# Substitutions in a minibinder against Parvimonas Dit

The target is the distal tail protein Dit from Parvimonas.

Target sequence: MGYKLIFNEKNLDDTIADYTTIDVKGRGLFVRNINSISISGRDGEYITESKYPGRKVIVDFLINSKNHLEYFKTMQKLNNIINSEKDVIFKVTDEEGYRIGRVTEVTDPAINKGVGSFTIFCQNPFVFGDKLTVDKTIKSKYSLDVKIENITAKITNGTNKVILRNETKGTKIILNGNFTKDDILEISKEKIFLNKKDIKSYLDFVESDYHDFKLFDNNVVTITNATNLKIEYRERWY

Starting binder: GKYTREEFEEALEKLEIILEKAKENMSEEIKDEALEQLKKVMKYVKDFKNSDDEEDKEVVEEAYDVAFELNVVLYDYLDQQ

The two are predicted to dock like this:
């Protein structure tokens, strides 16, 4: 009953006096979309694709304004907070973790007093936990792979090759180039930096599993020719 | 080297087209097509990466940018699997 919605760092229930969050739907059971085919002369179907769809989180809210003027002031405040061209972080106070999405649909309440709604579309449909850091072995309570935020290390010796490995899954990221002792390496989805300089050209695009480098609970990570390995990640769940 | 710049540019143009398709609608078929073309482009990169010719250097740099962007797009696709 006492839900509060924190949207883009603003608690709507605390920021907007006439506004109360009354329900947040769409956070329940979640399943993969399945594509399949039938083959003539054979029983059953064969699954060809299985992936999670986007999630719609529907926020129902109550407006209880004193008069017409206060109602429109409240609607202006709400519009200023919930409209976004980019996905934003939001959190419902009855759960741990945060979600990412943007508002795509609205239904206005009756003027002065009434129930309205807005839908937050989460194209990435998961919930994300707090940032965690490990130096070797991933720990997660959940079956999904973690969201990797950043991987950093310090080069220990001059070399022309550095390999980051998930020893458990057998996947790797291979970097070929010039590395000098004490260089600081950073690897993430969006960047590969050496001393803040972009080194994407060092990536072995063919032999690396960069696009499929996933880390699950109890996976062991190593790196060659480097020390001070730090893996920053978030647990994620349905 | 072993290949002409025109052959390299043609292979890179094909990869750029696949990348744009992948950005619109990724599928397992497009992923497989992209990875195959990426291998072809990287063979050319290996041949041209040490060239002193400024036009060759430009094509190599573009190839790295396209290859990296493709990997980010593939990562996002697989992240939702």
């Amino acid at each position: 009953m006492g839900y509060k919605l924190i949207f883009n760092e603003k608690n709507l229930d605390d920021t907007i006096a006439d506004y109360t969050t009354i329900d947040v739907k769409g956070r329940g059971l979640f399943v993969r979309n399945i594509n399949s085919i039938s083959i003539s002369g054979r029983d059953g179907e064969y699954i060809t694709e299985s992936k999670y769809p986007g999630r719609k989180v529907i926020v129902d809210f109550l407006i209880n304004s004193k008069n017409h003027l206060e109602y429109f002031k409240t609607m202006q405040k709400l519009n200023n907070i919930i409209n976004s061209e980019k996905d934003v972080i939001f959190k419902v106070t009855d759960e741990e973790g945060y979600r990412i999405g943007r508002v795509t649909e609205v239904t206005d309440p009756a003027i002065n007093k009434g129930v309205g709604s807005f839908t937050i579309f989460c194209q990435n449909p998961f919930v994300f936990g707090d940032k965690l850091t490990v130096d070797k072995t991933i720990k997660s309570k959940y079956s999904l792979d973690v969201k990797i935020e950043n991987i950093t290390a310090k080069i220990t010796n001059g070399t022309n090759k550095v390999i980051l490995r998930n020893e458990t899954k057998g996947t790797k990221i291979i970097l070929n180039g010039n590395f000098t002792k004490d260089d600081i390496l950073e690897i993430s989805k969006e960047k590969i930096f050496l001393n803040k300089k972009d080194i994407k050209s060092y990536l072995d695009f063919v032999e690396s599993d960069y696009h499929d480098f996933k880390l699950f609970d109890n996976n062991v990570v190593t790196i060659t020719n480097a020390t001070n390995l730090k893996i920053e990640y978030r647990e994620r769940w349905y | 080297g072993k290949y002409t710049r025109e052959e390299f540019e043609e292979a890179l143009e094909k990869l750029e087209i696949i990348l744009e398709k992948a950005k619109e609608n990724m599928s397992e078929e497009i992923k497989d097509e992209a990875l195959e073309q990426l291998k072809k482009v990287m063979k050319y990169v290996k041949d041209f990466k040490n060239s002193d010719d400024e036009e060759d250097k430009e094509v190599v740099e573009e190839a790295y940018d396209v290859a990296f962007e493709l990997n980010v797009v593939l990562y996002d696709y697989l992240d939702q699997q």

Every structure and binding effect here is inferred by computation rather than observed.

## N71L

Quick sanity check on N71L: predicted gain, loss, or wash? A large loss. On the binder's third helix, N71 rests against target Y210 and hydrogen-bonds to H211. Leucine reaches F205 and Y210 but cannot make that bond, which may contribute to the drop. The starting design remains the reference.

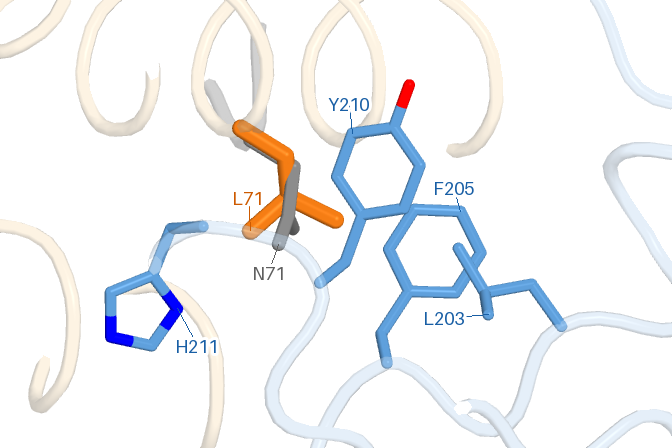
N71L near target F205, Y210 and H211, with the old side chain gray, the new one orange and target residues blue. Here and below, any dashes link polar atoms that lie close in one sampled model; the text counts only contacts that most of the models share.

## L35I

Say we engineer L35I into the binder: does predicted binding change? It falls sharply. L35, on the second helix, only grazes target H211, and the isoleucine variant yields no reliable model of the complex. So faint a contact does not explain the loss.

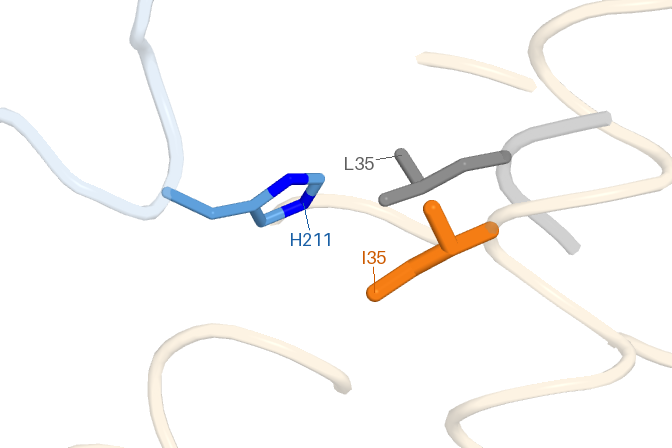
L35I beside target H211.

## M42I

Is complex formation predicted to be favoured or disfavoured by M42I? Strongly disfavoured. M42, also on the second helix, lies against target F205 and V206. With isoleucine, the binder cannot be placed with confidence. A shorter, branched side chain may fit these hydrophobic residues less well than flexible methionine.

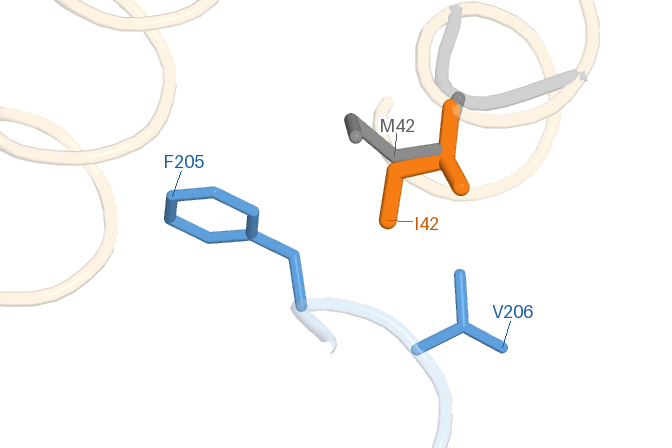
M42I overlaid on the earlier design's pose, with target F205 and V206.

## Y75G

Is the Y75G variant likely to gain or lose affinity? It is predicted to gain. Y75, on the third helix, leans on target K189 and H211, which glycine only brushes. Binder N71 now nestles against H211, while binder D79 loses its salt bridge to target R236. Removing the ring may let the helix settle more comfortably. Y75G enters the reference.

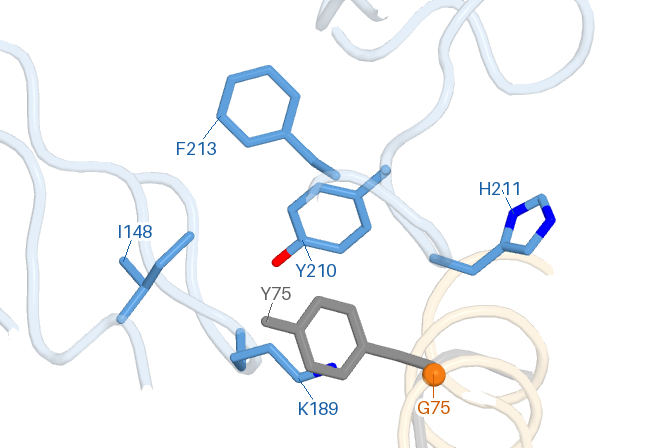
Y75G near target K189 and H211.

## F68I

What does a quick check of F68I predict: gain, loss, or wash? A large loss. From the third helix, F68 fills a pocket formed by target E190, K191, I192, K200, L203, F205 and Y210. Isoleucine retains only K200, F205 and Y210, apparently leaving the pocket underfilled. A new salt bridge from binder E61 to target K200 does not make up the difference.

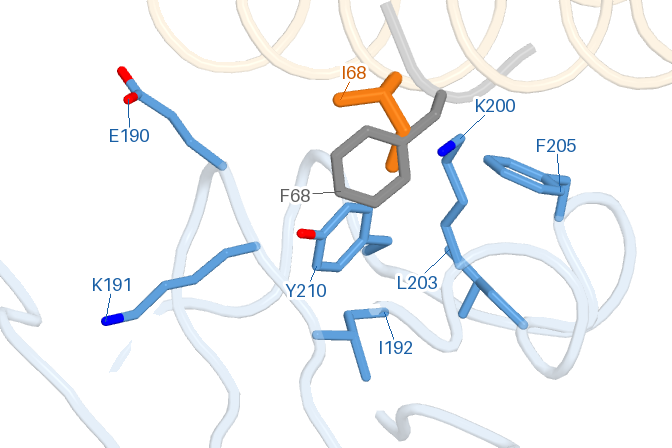
F68I among target E190, K191, I192, K200, L203, F205 and Y210.

## F68V

Suppose we put in F68V: does modelled binding rise, fall or hold? It falls steeply. Valine is smaller still, and no trustworthy bound arrangement emerges. It probably cannot span the pocket from target I192 to F205 as phenylalanine does.

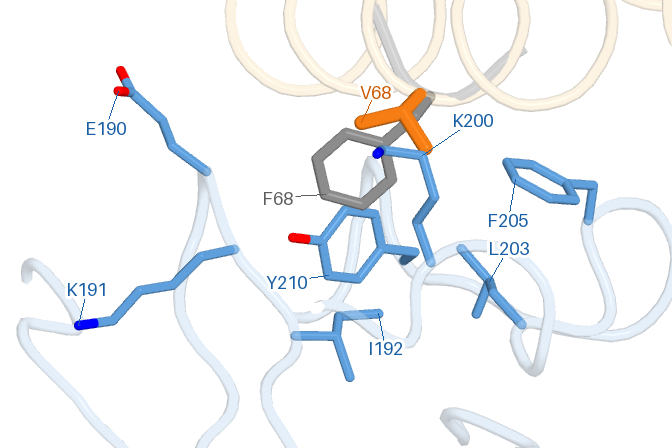
F68V overlaid on the earlier design's pose, with target I192, L203, F205 and Y210.

## Q80L

Does Q80L favour or disfavour the modelled complex? It favours it. At the end of the third helix, Q80 makes only glancing contact with target Q123. L80 instead forms a backbone-to-backbone hydrogen bond with target Y52. The side chain takes no part in that bond, so leucine may help indirectly by repositioning the binder's tail. The reference now carries Y75G+Q80L.

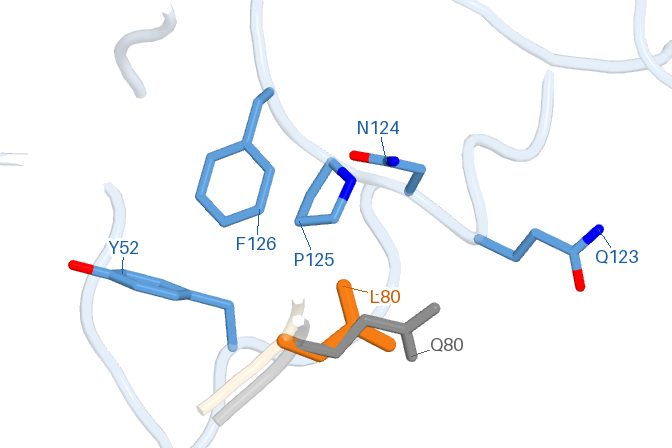
Q80L near target Y52 and Q123.

## V72I

Should we expect V72I to gain or lose affinity? Likely neither; predicted affinity holds. Valine and isoleucine both sit against target E190 from the third helix. The extra carbon seems to fit without adding anything useful, and V72 stays.

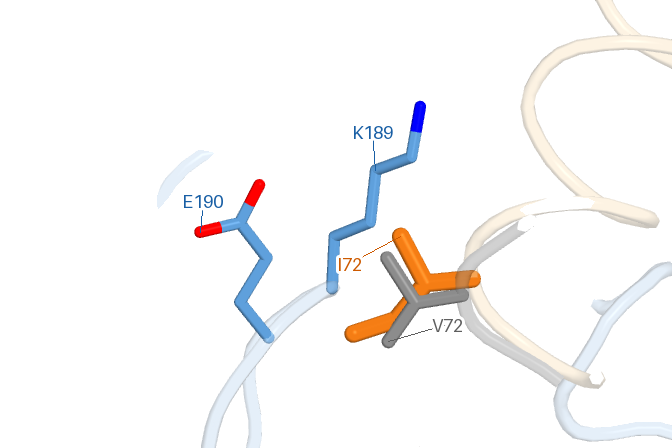
V72I beside target K189 and E190.

## N71F

A quick look at N71F: computed gain, loss, or wash? A large loss. In the reference, N71 touches target Y210 and H211 and hydrogen-bonds to the latter. Phenylalanine leaves the binder without a dependable placement. Its rigid ring may be too bulky for the space between these target side chains.

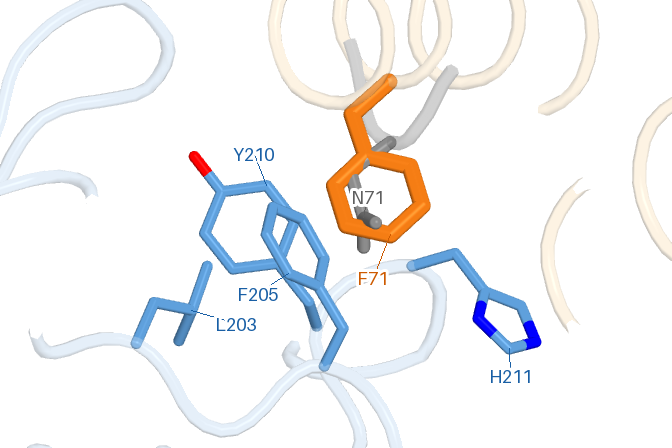
N71F near target F205, Y210 and H211.

## Y77W

If we build in Y77W, what happens to predicted binding? No real change. Y77, on the third helix, hydrogen-bonds to target E49, whereas tryptophan finds no lasting partner. That bond appears dispensable, but the swap offers no advantage, so Y77 stays.

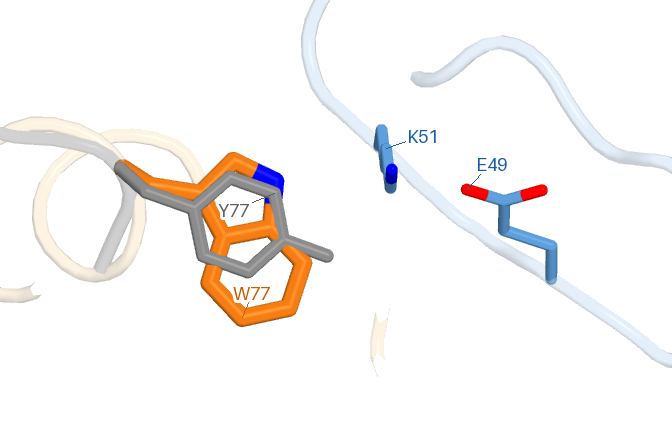
Y77W near target E49 and K51.

## N71S

Is the complex expected to form more or less readily with N71S? Neither; formation is essentially unaffected. Serine keeps target Y210 but gives up H211, hydrogen bond included, and binder Y64 loses touch with target F205. The missing bond alone is therefore unlikely to explain the leucine and phenylalanine results; size and fit may matter more. The reference keeps N71.

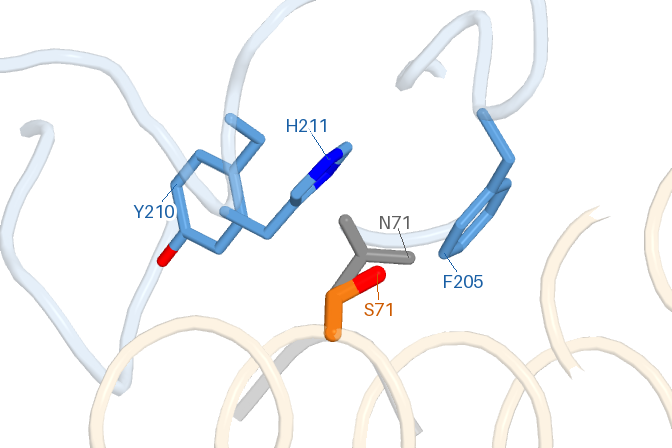
N71S near target F205, Y210 and H211.

## A67F

Is A67F likely to raise or lower affinity? It is predicted to lower it greatly. A67, on the third helix, tucks its methyl group against target F205. With phenylalanine there is no convincing model of the complex, plausibly because the ring crowds a spot where the two proteins already meet closely.

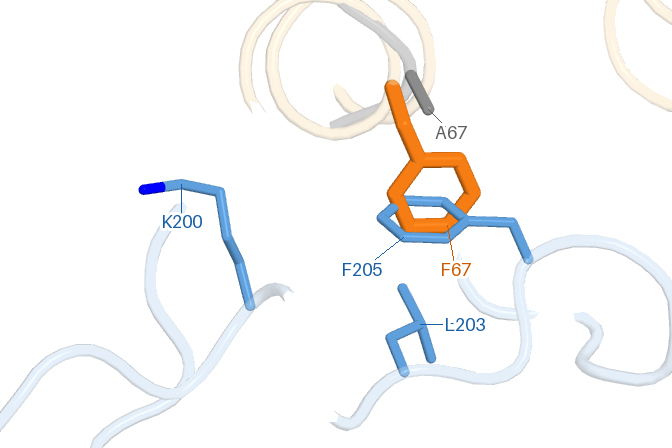
A67F overlaid on the earlier design's pose, with target K200, L203 and F205.

## F68W

Sanity check on F68W: modelled gain, loss, or wash? A large loss. Tryptophan touches the same pocket residues as phenylalanine, but its neighbours change. Binder Y64, N71 and V72 lose their close contacts with target K200, H211 and E190, respectively, although N71 picks up F205. The larger ring may prop the helix away. With smaller and larger replacements both faring poorly, the pocket seems well matched to phenylalanine.

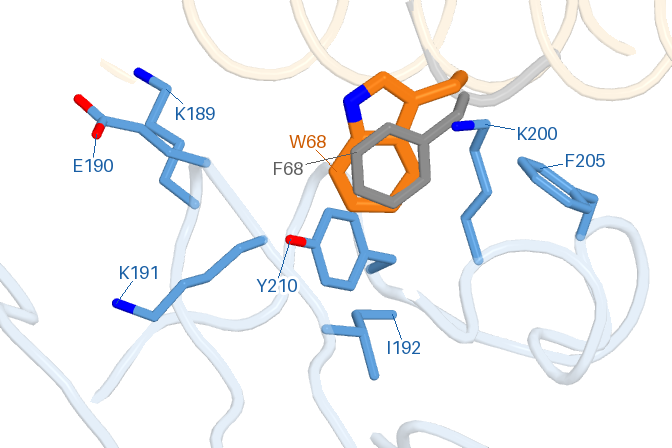
F68W among target E190, K191, I192, K200, F205 and Y210.

## V72A

Say we introduce V72A: gain, loss, or no real change in predicted binding? A large loss. Alanine no longer keeps contact with target E190, and a new hydrogen bond from binder Y64 to the backbone of target S201 does not compensate. Since isoleucine is tolerated, this position probably needs enough nonpolar bulk to reach E190.

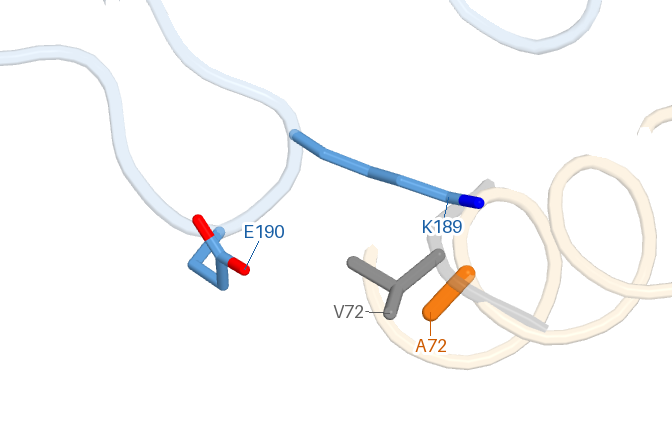
V72A beside target K189 and E190.

## E28D+K39R+N71L+L78E

Is complex formation predicted to be favoured or disfavoured by E28D+K39R+N71L+L78E? Favoured. On the second helix, E28 sits against the similarly charged target E49; the shorter D28 withdraws from the target, perhaps easing repulsion. R39 keeps the contact that K39 makes with target V206.

On the third helix, L71 trades asparagine's hydrogen bond for a broader nonpolar fit against target F205, Y210 and H211. E78 preserves leucine's contacts with target H211 and D212 and its backbone hydrogen bond to K214, but brings negative charge close to D212. Elsewhere, binder L35 settles against target H211, and the bond between binder L80 and target Y52 disappears.

No single substitution can take the credit. N71L is strongly disfavoured alone in the starting design, yet here it touches H211 too, so its effect may depend on Y75G, Q80L or its new companions. All four substitutions are carried forward.

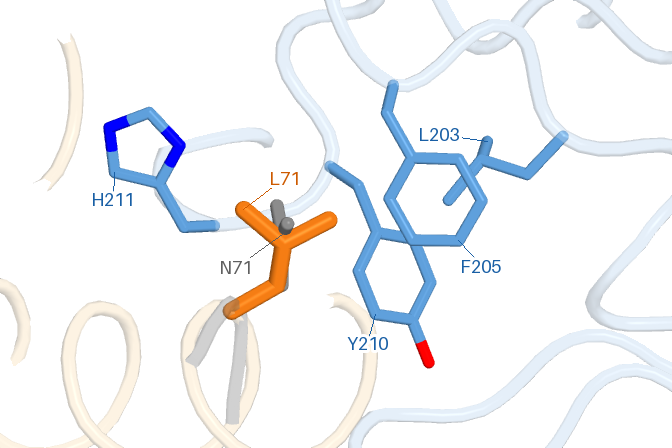
N71L in the combined candidate, near target F205, Y210 and H211.

## The resulting design

The best candidate overall carries E28D+K39R+N71L+Y75G+L78E+Q80L. It is predicted to bind far better than the starting design, and its interface is modelled with confidence.

Final binder: GKYTREEFEEALEKLEIILEKAKENMSDEIKDEALEQLRKVMKYVKDFKNSDDEEDKEVVEEAYDVAFELLVVLGDYEDLQ

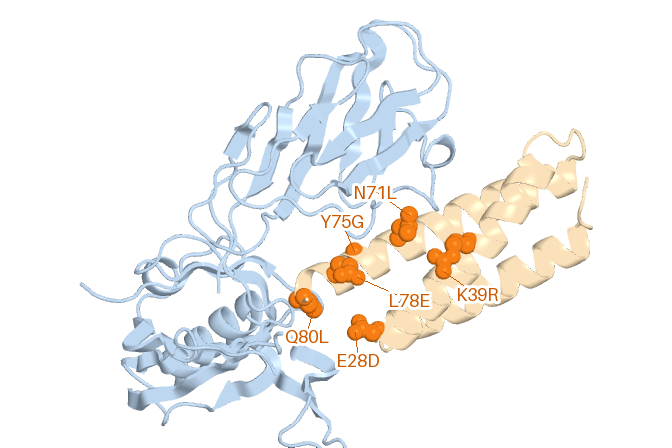
The final complex, with the target pale blue, the binder pale orange and side chains that differ from the start as orange spheres.

## What Dit wants from a binder

The predictions favour a closely fitted, largely hydrophobic centre. Binder F68 fills the pocket around target I192, L203, F205 and Y210. Binder L38, M42, Y64 and A67 surround target F205, while L35, L71 and L74 meet target H211. The preferred side chains are phenylalanine at 68, flexible methionine at 42, small alanine at 67, leucine at 35, and valine or isoleucine at 72. Position 71 accepts a small polar residue, with leucine favoured only as part of the final combination. Glycine is preferred to tyrosine at 75, and leucine to glutamine at 80.

Around the edge, binder D65 pairs with target K200, and binder D76 and D79 with target K189. Acidic side chains suit these lysines, though none of these positions is tested directly.

The predictions argue against resizing F68, placing phenylalanine at 67 or 71, trimming 72 to alanine, or using isoleucine at 35 or 42.